User: The target is small ribosomal subunit protein uS9, from bacteria.

Target sequence: MPKENNKNTTEEIKVEDPKKKKPLKKGFISGTGRRKTATASVFLWQSKGDFIVNDKPIKEYFPSEVDQLEWVRPFHSVGIAHPEAKFSASIKVAGSGKTGQLGAVMHGISRALAKISEENQIALRKDGLLTRDSRMVERKKYFLHKARKRPQYSKR

Starting binder: DEALIFKLYQLLDEMFEIVEEGRSPEEFERLAREFERLAAQGPVPEKVKEMYAYILELYEEANQ

Backbone model:
């Protein structure tokens, strides 16, 4: 008859446990947002998790109820009613005041979402969520070169 | 330091954009060297290192 000591025998640690190679981390998309002098770097994962702005939950960083409605607007534009149930994000923002920062965050979220699909891009553009700045990257650098240049990795 | 970490995130964002737009490898490699130089100056959160590794994988795939 088997004896179970769960609290003392939790050593089924496999070297290739699933948390080491999380599919979510390989799925992030980034977008830069700008408003006035504020700049936001938004990194968006398509899996449930926390929305973090400058190491604080987004609801703590932007605590007003109006702010909550603003940053979810890009998700609503692409048909996602509850972004916190399907997405997570890491956001770093600086510059201007909180109002400008919120605008930068919204713009960054919109740009990241637009990279997911053309449908998202069309919807976001129609709602004016992508029109903060004139786009400077309309030219295409197709086939820049097939040269095999080895990038320097941090492990080197 | 907060300023260091903020700059690292900006570099990751720029490198992602370079890969996504298919811009020159020289631009990417310049930013990657800057990232590594700054990351050596202090403790870097593990999440930031993992994000960098992911972007390097994207870069290799785009140039193959």
């Amino acid at each position: 008859m088997p004896k179970e000591n769960n609290k003392n025998t939790t050593e089924e640690i496999k070297v290739e446990d699933p948390k080491k190679k999380k599919p979510l981390k390989k799925g992030f998309i980034s977008g830069t947002g700008r408003r006035k002098t504020a700049t936001a770097s938004v990194f968006l994962w398509q899996s449930k998790g926390d929305f973090i702005v400058n190491d604080k939950p987004i609801k703590e960083y932007f605590p007003s109820e109006v702010d909550q409605l603003e940053w979810v607007r890009p998700f609503h534009s692409v048909g996602i009613a509850h972004p916190e149930a399907k997405f997570s994000a890491s956001i770093k923002v600086a510059g201007s005041g909180k109002t400008g920062q919120l605008g930068a965050v919204m713009h960054g979220i919109s740009r990241a979402l637009a990279k997911i699909s053309e449908e998202n891009q069309i919807a976001l553009r129609k709602d004016g969520l992508l029109t903060r700045d004139s786009r400077m990257v309309e030219r295409k650098k197709y086939f820049l070169h097939k040269a095999r240049k080895r990038p320097q990795y941090s492990k080197r | 330091d907060e300023a260091l970490i903020f700059k690292l995130y900006q570099l990751l964002d720029e490198m992602f954009e370079i890969v996504e737009e298919g811009r020159s490898p020289e631009e990417f490699e310049r930013l990657a060297r800057e990232f590594e130089r700054l990351a050596a100056q202090g403790p870097v959160p593990e999440k930031v290192k993992e994000m960098y590794a992911y972007i390097l994988e994207l870069y290799e795939e785009a140039n193959q």

All structures and effects on binding here are computed predictions, not measurements. What do the binder replacements F6I and M51F do?

Advisor: Predicted affinity is far lower. In the starting binder, F6 on helix 1 rests against target strand residues K92, V93 and A94, while M51 on helix 3 meets the target's aromatic F28, F43 and W45. The variant cannot be placed reliably, and either change of shape could be responsible.

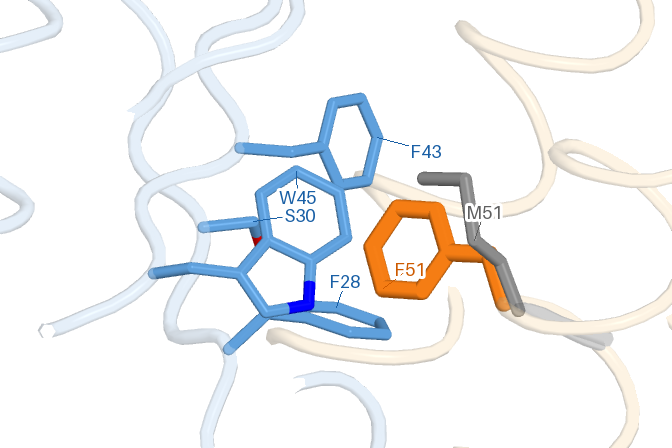
M51F overlaid on the earlier pose near target F28, F43 and W45, with the old side chain gray, the new one orange and target residues blue. The close-ups each come from a single predicted structure, whose polar contacts are dashed; the text counts only contacts that most of the models share.

User: What about E50D with M51W?

Advisor: This design greatly underperforms the start in silico, with no dependable pose. Binder E50 has no stable target contact to lose, so the likelier cause is tryptophan crowding the aromatic patch where flexible methionine fits.

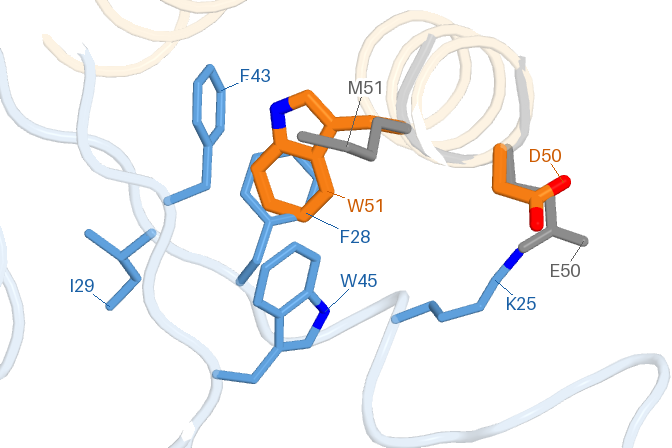
M51W and E50D on the earlier pose, near target F28, F43 and W45.

User: And E21V with Y54K?

Advisor: The pair is predicted to diminish binding sharply, leaving the placement uncertain. Binder E21 has no lasting contact, but Y54 on helix 3 lies against target loop residues G27 and F28. Lysine plausibly sacrifices that ring packing while bringing positive charge toward a lysine-rich stretch.

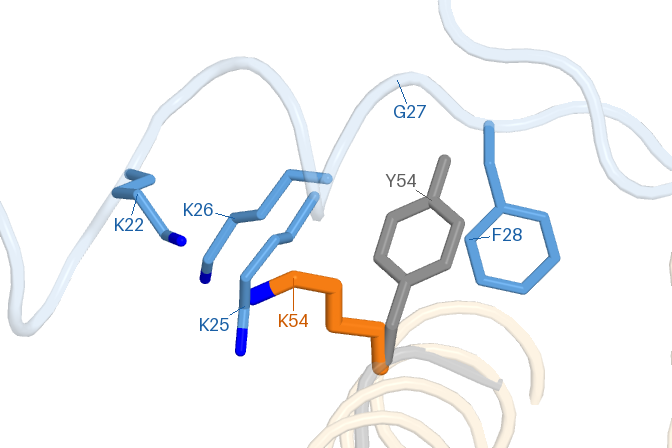
Y54K on the earlier pose, near target K26, G27 and F28.

User: How do D13A and E17D fare?

Advisor: They are expected to enhance affinity, and both enter the running best. On helix 1, D13 hydrogen-bonds to target S30, T32 and S41; alanine keeps only the packing against F43. The binder shifts, and D17 forms a salt bridge with target K115, whereas E17 only grazed T32 and R111. The gain may come from that bridge, from no longer burying a charge at 13, or both.

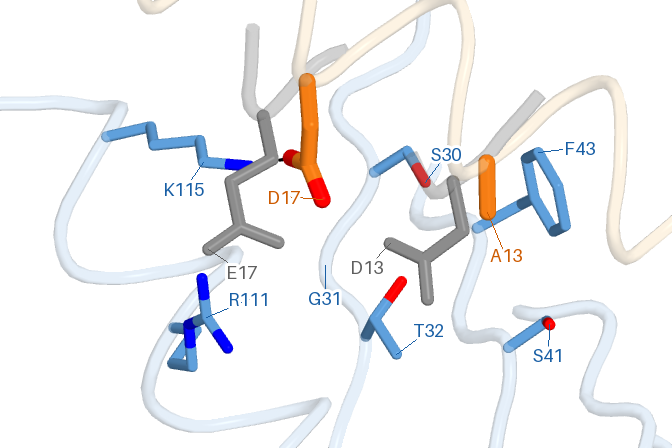
D13A and E17D with target S30, T32, S41, F43 and K115.

User: What happens with Y9Q and E21W?

Advisor: The design is predicted to bind much more weakly than the running best. On helix 1, Q9 still touches target F43 and K92 and adds a hydrogen bond to S90, while W21 reaches target R139. The pose moves, and binder K47 loses its bond to S90. The new contacts may not repay the loss of tyrosine's broad ring.

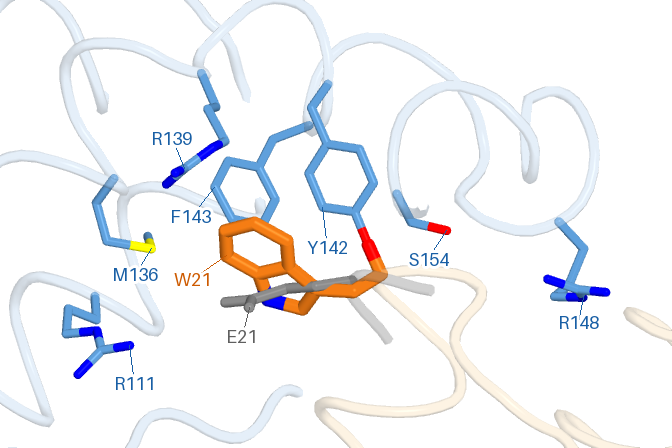
E21W with target R111 and R139.

User: And A13E with F16Y?

Advisor: Predicted affinity is much lower. E13 restores hydrogen bonds to target T32 and S41, and Y16 retains target F28, I29 and S30 but loses K115. The binder shifts, breaking the salt bridge from its E57 to target K26. Stripping water from a carboxylate at 13 may cost more than its bonds return.

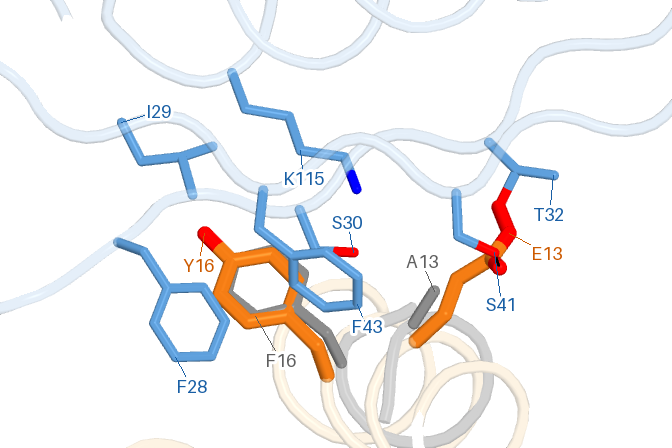
F16Y and A13E with target F28, S30, T32 and S41.

User: What about I5M with A13H?

Advisor: These are expected to reduce affinity greatly. Binder position 5 only skims target K92 either way. H13 trades alanine's contact with target F43 for hydrogen bonds to S30 and T32. Binder E20 gains a bridge to target K115, but Y54 and E57 lose target K26. Again, a larger polar residue seems ill suited to 13.

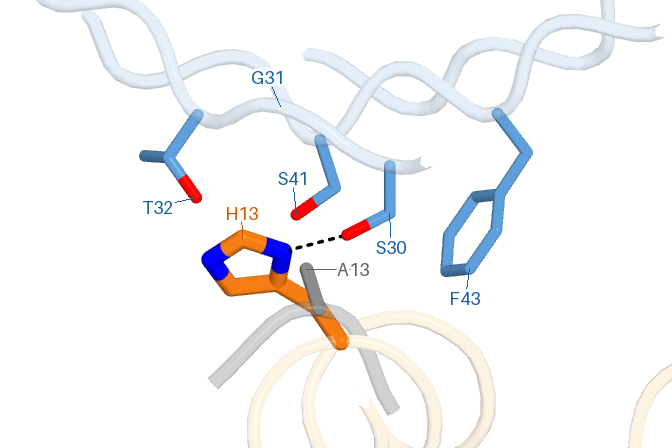
A13H with target S30, G31, T32 and F43.

User: What does E50R do alone?

Advisor: Predicted affinity is essentially unchanged, so it is not kept. Neither side chain engages the target consistently, which may explain why reversing the charge is tolerated. Binder Y54 and E57 lose target K26 here too, suggesting those contacts matter little.

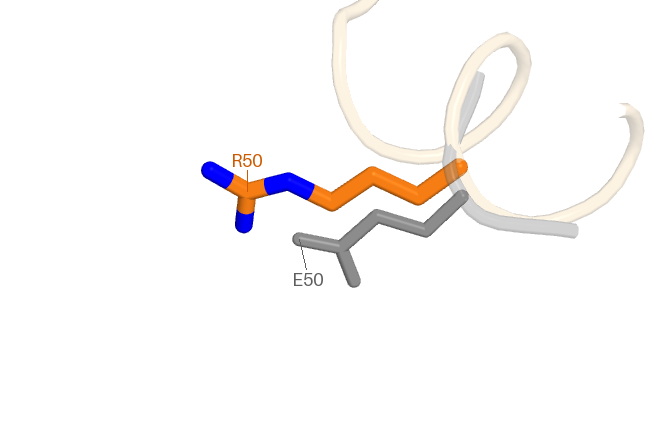
E50R, with no target residue close enough to draw.

User: And I5M alone?

Advisor: It is predicted to boost binding and joins the running best. M5 on helix 1 only brushes target K92, as isoleucine did, while the hydrogen bond to target S90 passes from binder K47 to Y9. These contacts do not clearly explain the gain. The result does implicate A13H in the earlier pairing.

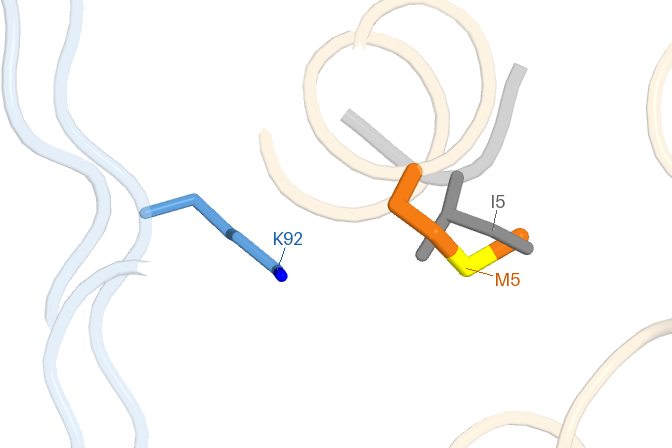
I5M beside target K92.

User: How about M5H with D17R?

Advisor: This design underperforms in silico. H5 remains at the fringe of target K92. R17 loses the salt bridge to target K115 and finds no steady partner, although binder E20 picks up that lysine. An acid probably suits this positive neighborhood better, but losing M5 may also count.

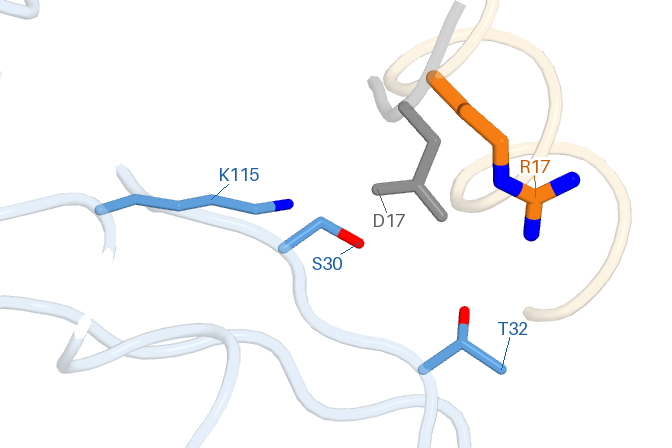
D17R with target S30, T32 and K115.

User: What of L12A with D17L?

Advisor: Binding is predicted to be far weaker, and no reliable pose emerges. Alanine cuts back the helix 1 leucine that leans on target F43, and L17 cannot form a salt bridge with target K115. Either loss could matter.

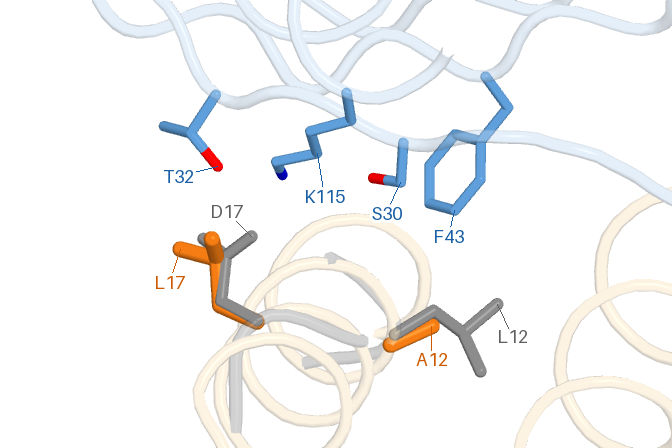
D17L and L12A on the earlier pose, near target F43 and K115.

User: And E20Y with K47L?

Advisor: This design outperforms the running best in silico and takes its place. Y20 on helix 1 lies against target K115, where E20 had no persistent contact. L47 on helix 3 keeps lysine's contact with target W45, and binder Y9 gains target I91. Both replacements plausibly improve nonpolar packing, though neither can be credited separately.

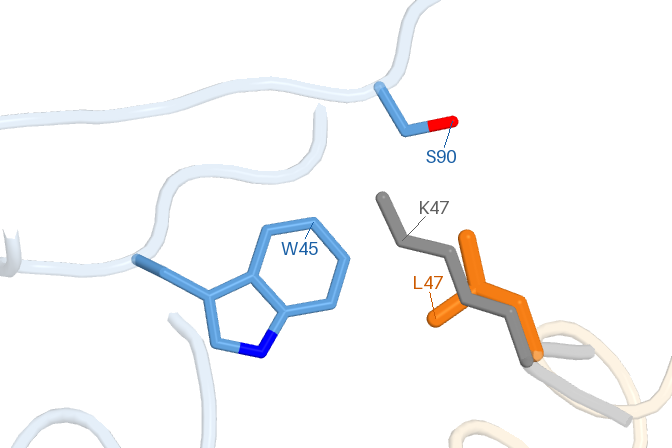
K47L with target W45 and S90.

User: What about Y20E with M51E?

Advisor: They are predicted to diminish binding severely, with no trustworthy placement. The binder gives up its ring against target K115 and puts a carboxylate where methionine met target F28, F43 and W45. That hydrophobic patch probably offers a charge little compensation.

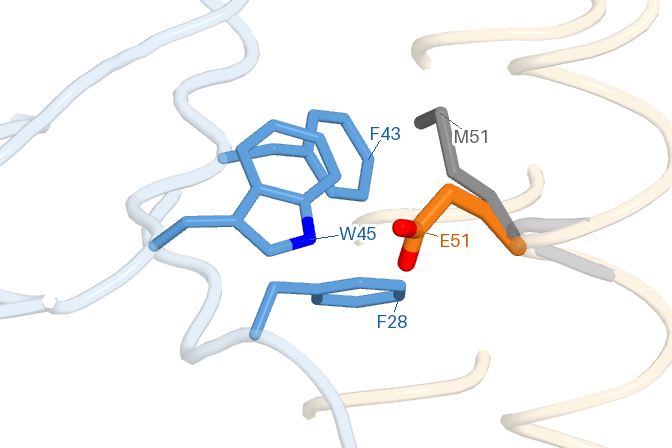
M51E on the earlier pose, near target F28, F43 and W45.

User: How does F16Y do by itself?

Advisor: It performs about equally in silico, so F16 stays. Both rings reach from helix 1 to target F28, I29, S30 and K115, and the hydroxyl adds no contact. This points toward A13E as the earlier liability, although the surrounding binder has since changed.

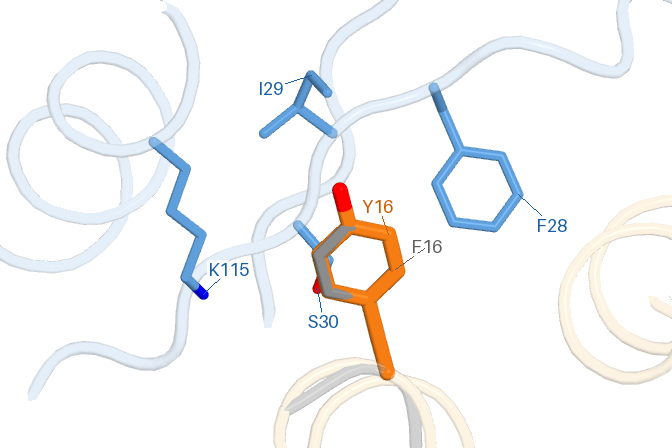
F16Y near target F28, I29, S30 and K115, with the old binder laid onto the new pose.

User: And F6E with Y9T?

Advisor: Predicted affinity is far lower, and the pose is unresolved. In the running best, F6 covers target T39, K92, V93 and A94, while Y9 lies against F43, I91 and K92 and hydrogen-bonds to S90. Smaller polar side chains probably cannot cover these strands as the rings do.

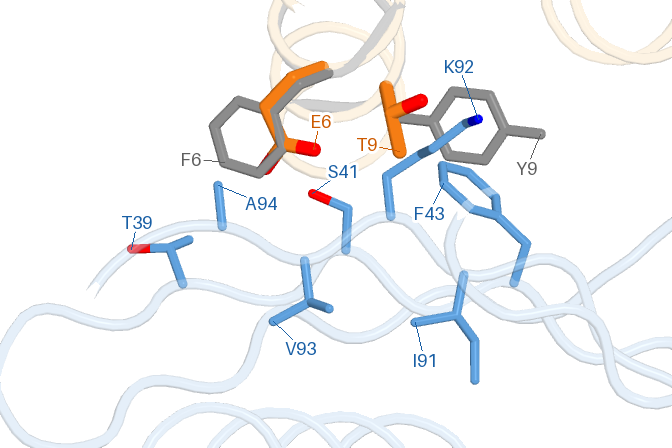
Y9T and F6E on the earlier pose, near target F43, K92 and A94.

User: What happens with L12M and F16Y?

Advisor: Expected affinity stays about level, and neither is kept. Despite a shift in pose, M12 still meets target F43 and Y16 retains phenylalanine's partners. Both positions appear to accept a similar side chain.

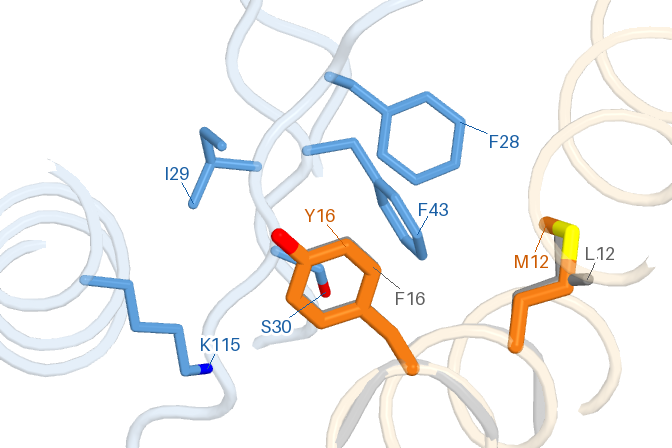
F16Y and L12M near target F28, S30 and F43, with the old binder laid onto the new pose.

User: How about F6V with M51V?

Advisor: The design is predicted to bind more weakly. V6 retains only target A94, while V51 still touches target F28, F43 and W45. The binder moves, and its Q10 gains a hydrogen bond to target T39. Valine's short reach at 6 is a plausible cause, though 51 may contribute.

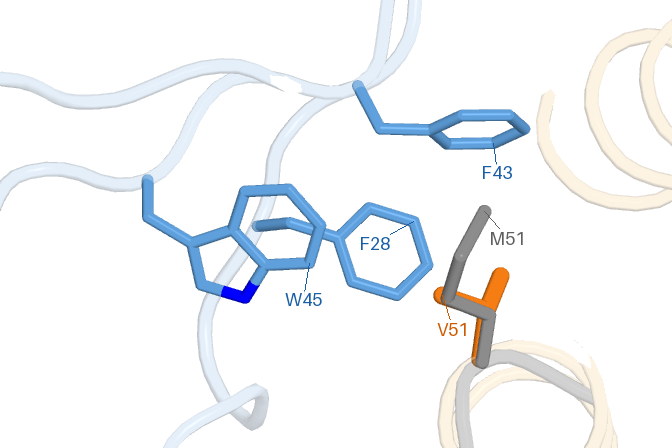
M51V near target F28, F43 and W45, with the old binder laid onto the new pose.

User: And M51Y alone?

Advisor: It is expected to reduce affinity greatly. Y51 keeps the aromatic partners and hydrogen-bonds to target S90, but the pose shifts and binder Y9 loses its hold on S90 and I91. New contacts from binder Q10 to target T39 and from Y20 to the target's K115 backbone do not compensate. A rigid ring seems too bulky here, consistent with the F51 and W51 designs.

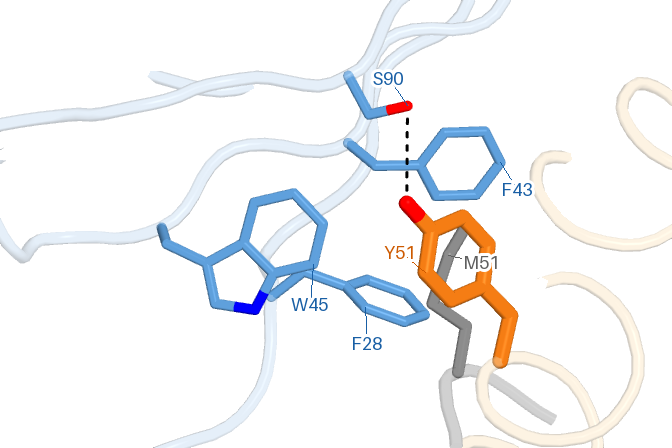
M51Y with target F28, F43, W45 and S90.

User: What do Y9R and Y20F do?

Advisor: Together they underperform by a wide margin in silico. R9 hydrogen-bonds to target S90 but loses I91 and brings positive charge close to K92, while F20 keeps its contact with target K115. The shifted binder gains salt bridges from D17 and E21 to target R111. Repulsion and lost ring packing at 9 may outweigh these, though Y20F is not cleared.

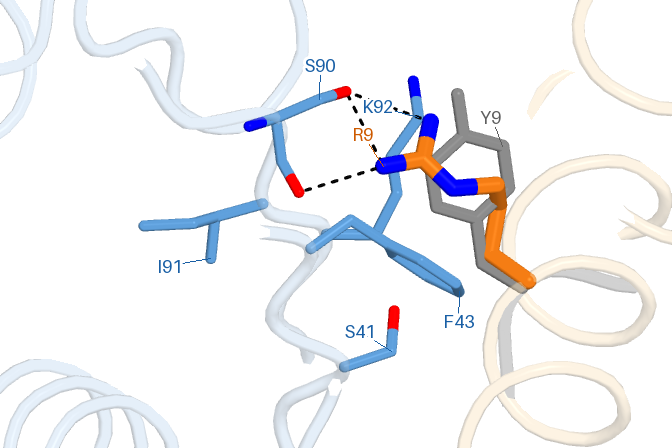
Y9R near target F43, S90, I91 and K92, with the old binder laid onto the new pose.

User: Which design is best overall?

Advisor: The one carrying I5M, D13A, E17D, E20Y and K47L, whose predicted affinity is far higher than the start's.

Its sequence: DEALMFKLYQLLAEMFDIVYEGRSPEEFERLAREFERLAAQGPVPELVKEMYAYILELYEEANQ

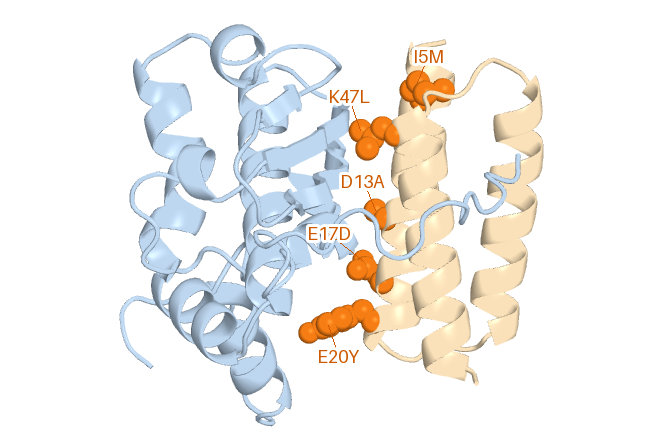
The final complex, with the target pale blue, the binder pale orange and side chains that differ from the start as orange spheres.

User: What does this target want from a binder?

Advisor: The predictions favor hydrophobic coverage of the target's strands and neighboring loop. On binder helix 1, that means rings at 6 and 9 along target S90 to A94, leucine or methionine at 12 against F43, and phenylalanine or tyrosine at 16 beside F28. On helix 3, they favor flexible M51 against target F28, F43 and W45, flanked by L47 on W45 and by Y54 and I55 on F28.

They also favor a small A13, with acidic D17 and aromatic Y20 beside target K115, though these, like L47, arrive in paired replacements. Binder M5 helps for unclear reasons.

The predictions argue against rings or an acid at 51, larger polar residues at 13, positive charge at 9 or 17, and removing the rings at 6, 9 or 54. Extra hydrogen bonds do not reliably raise predicted affinity when they come at the expense of this packing.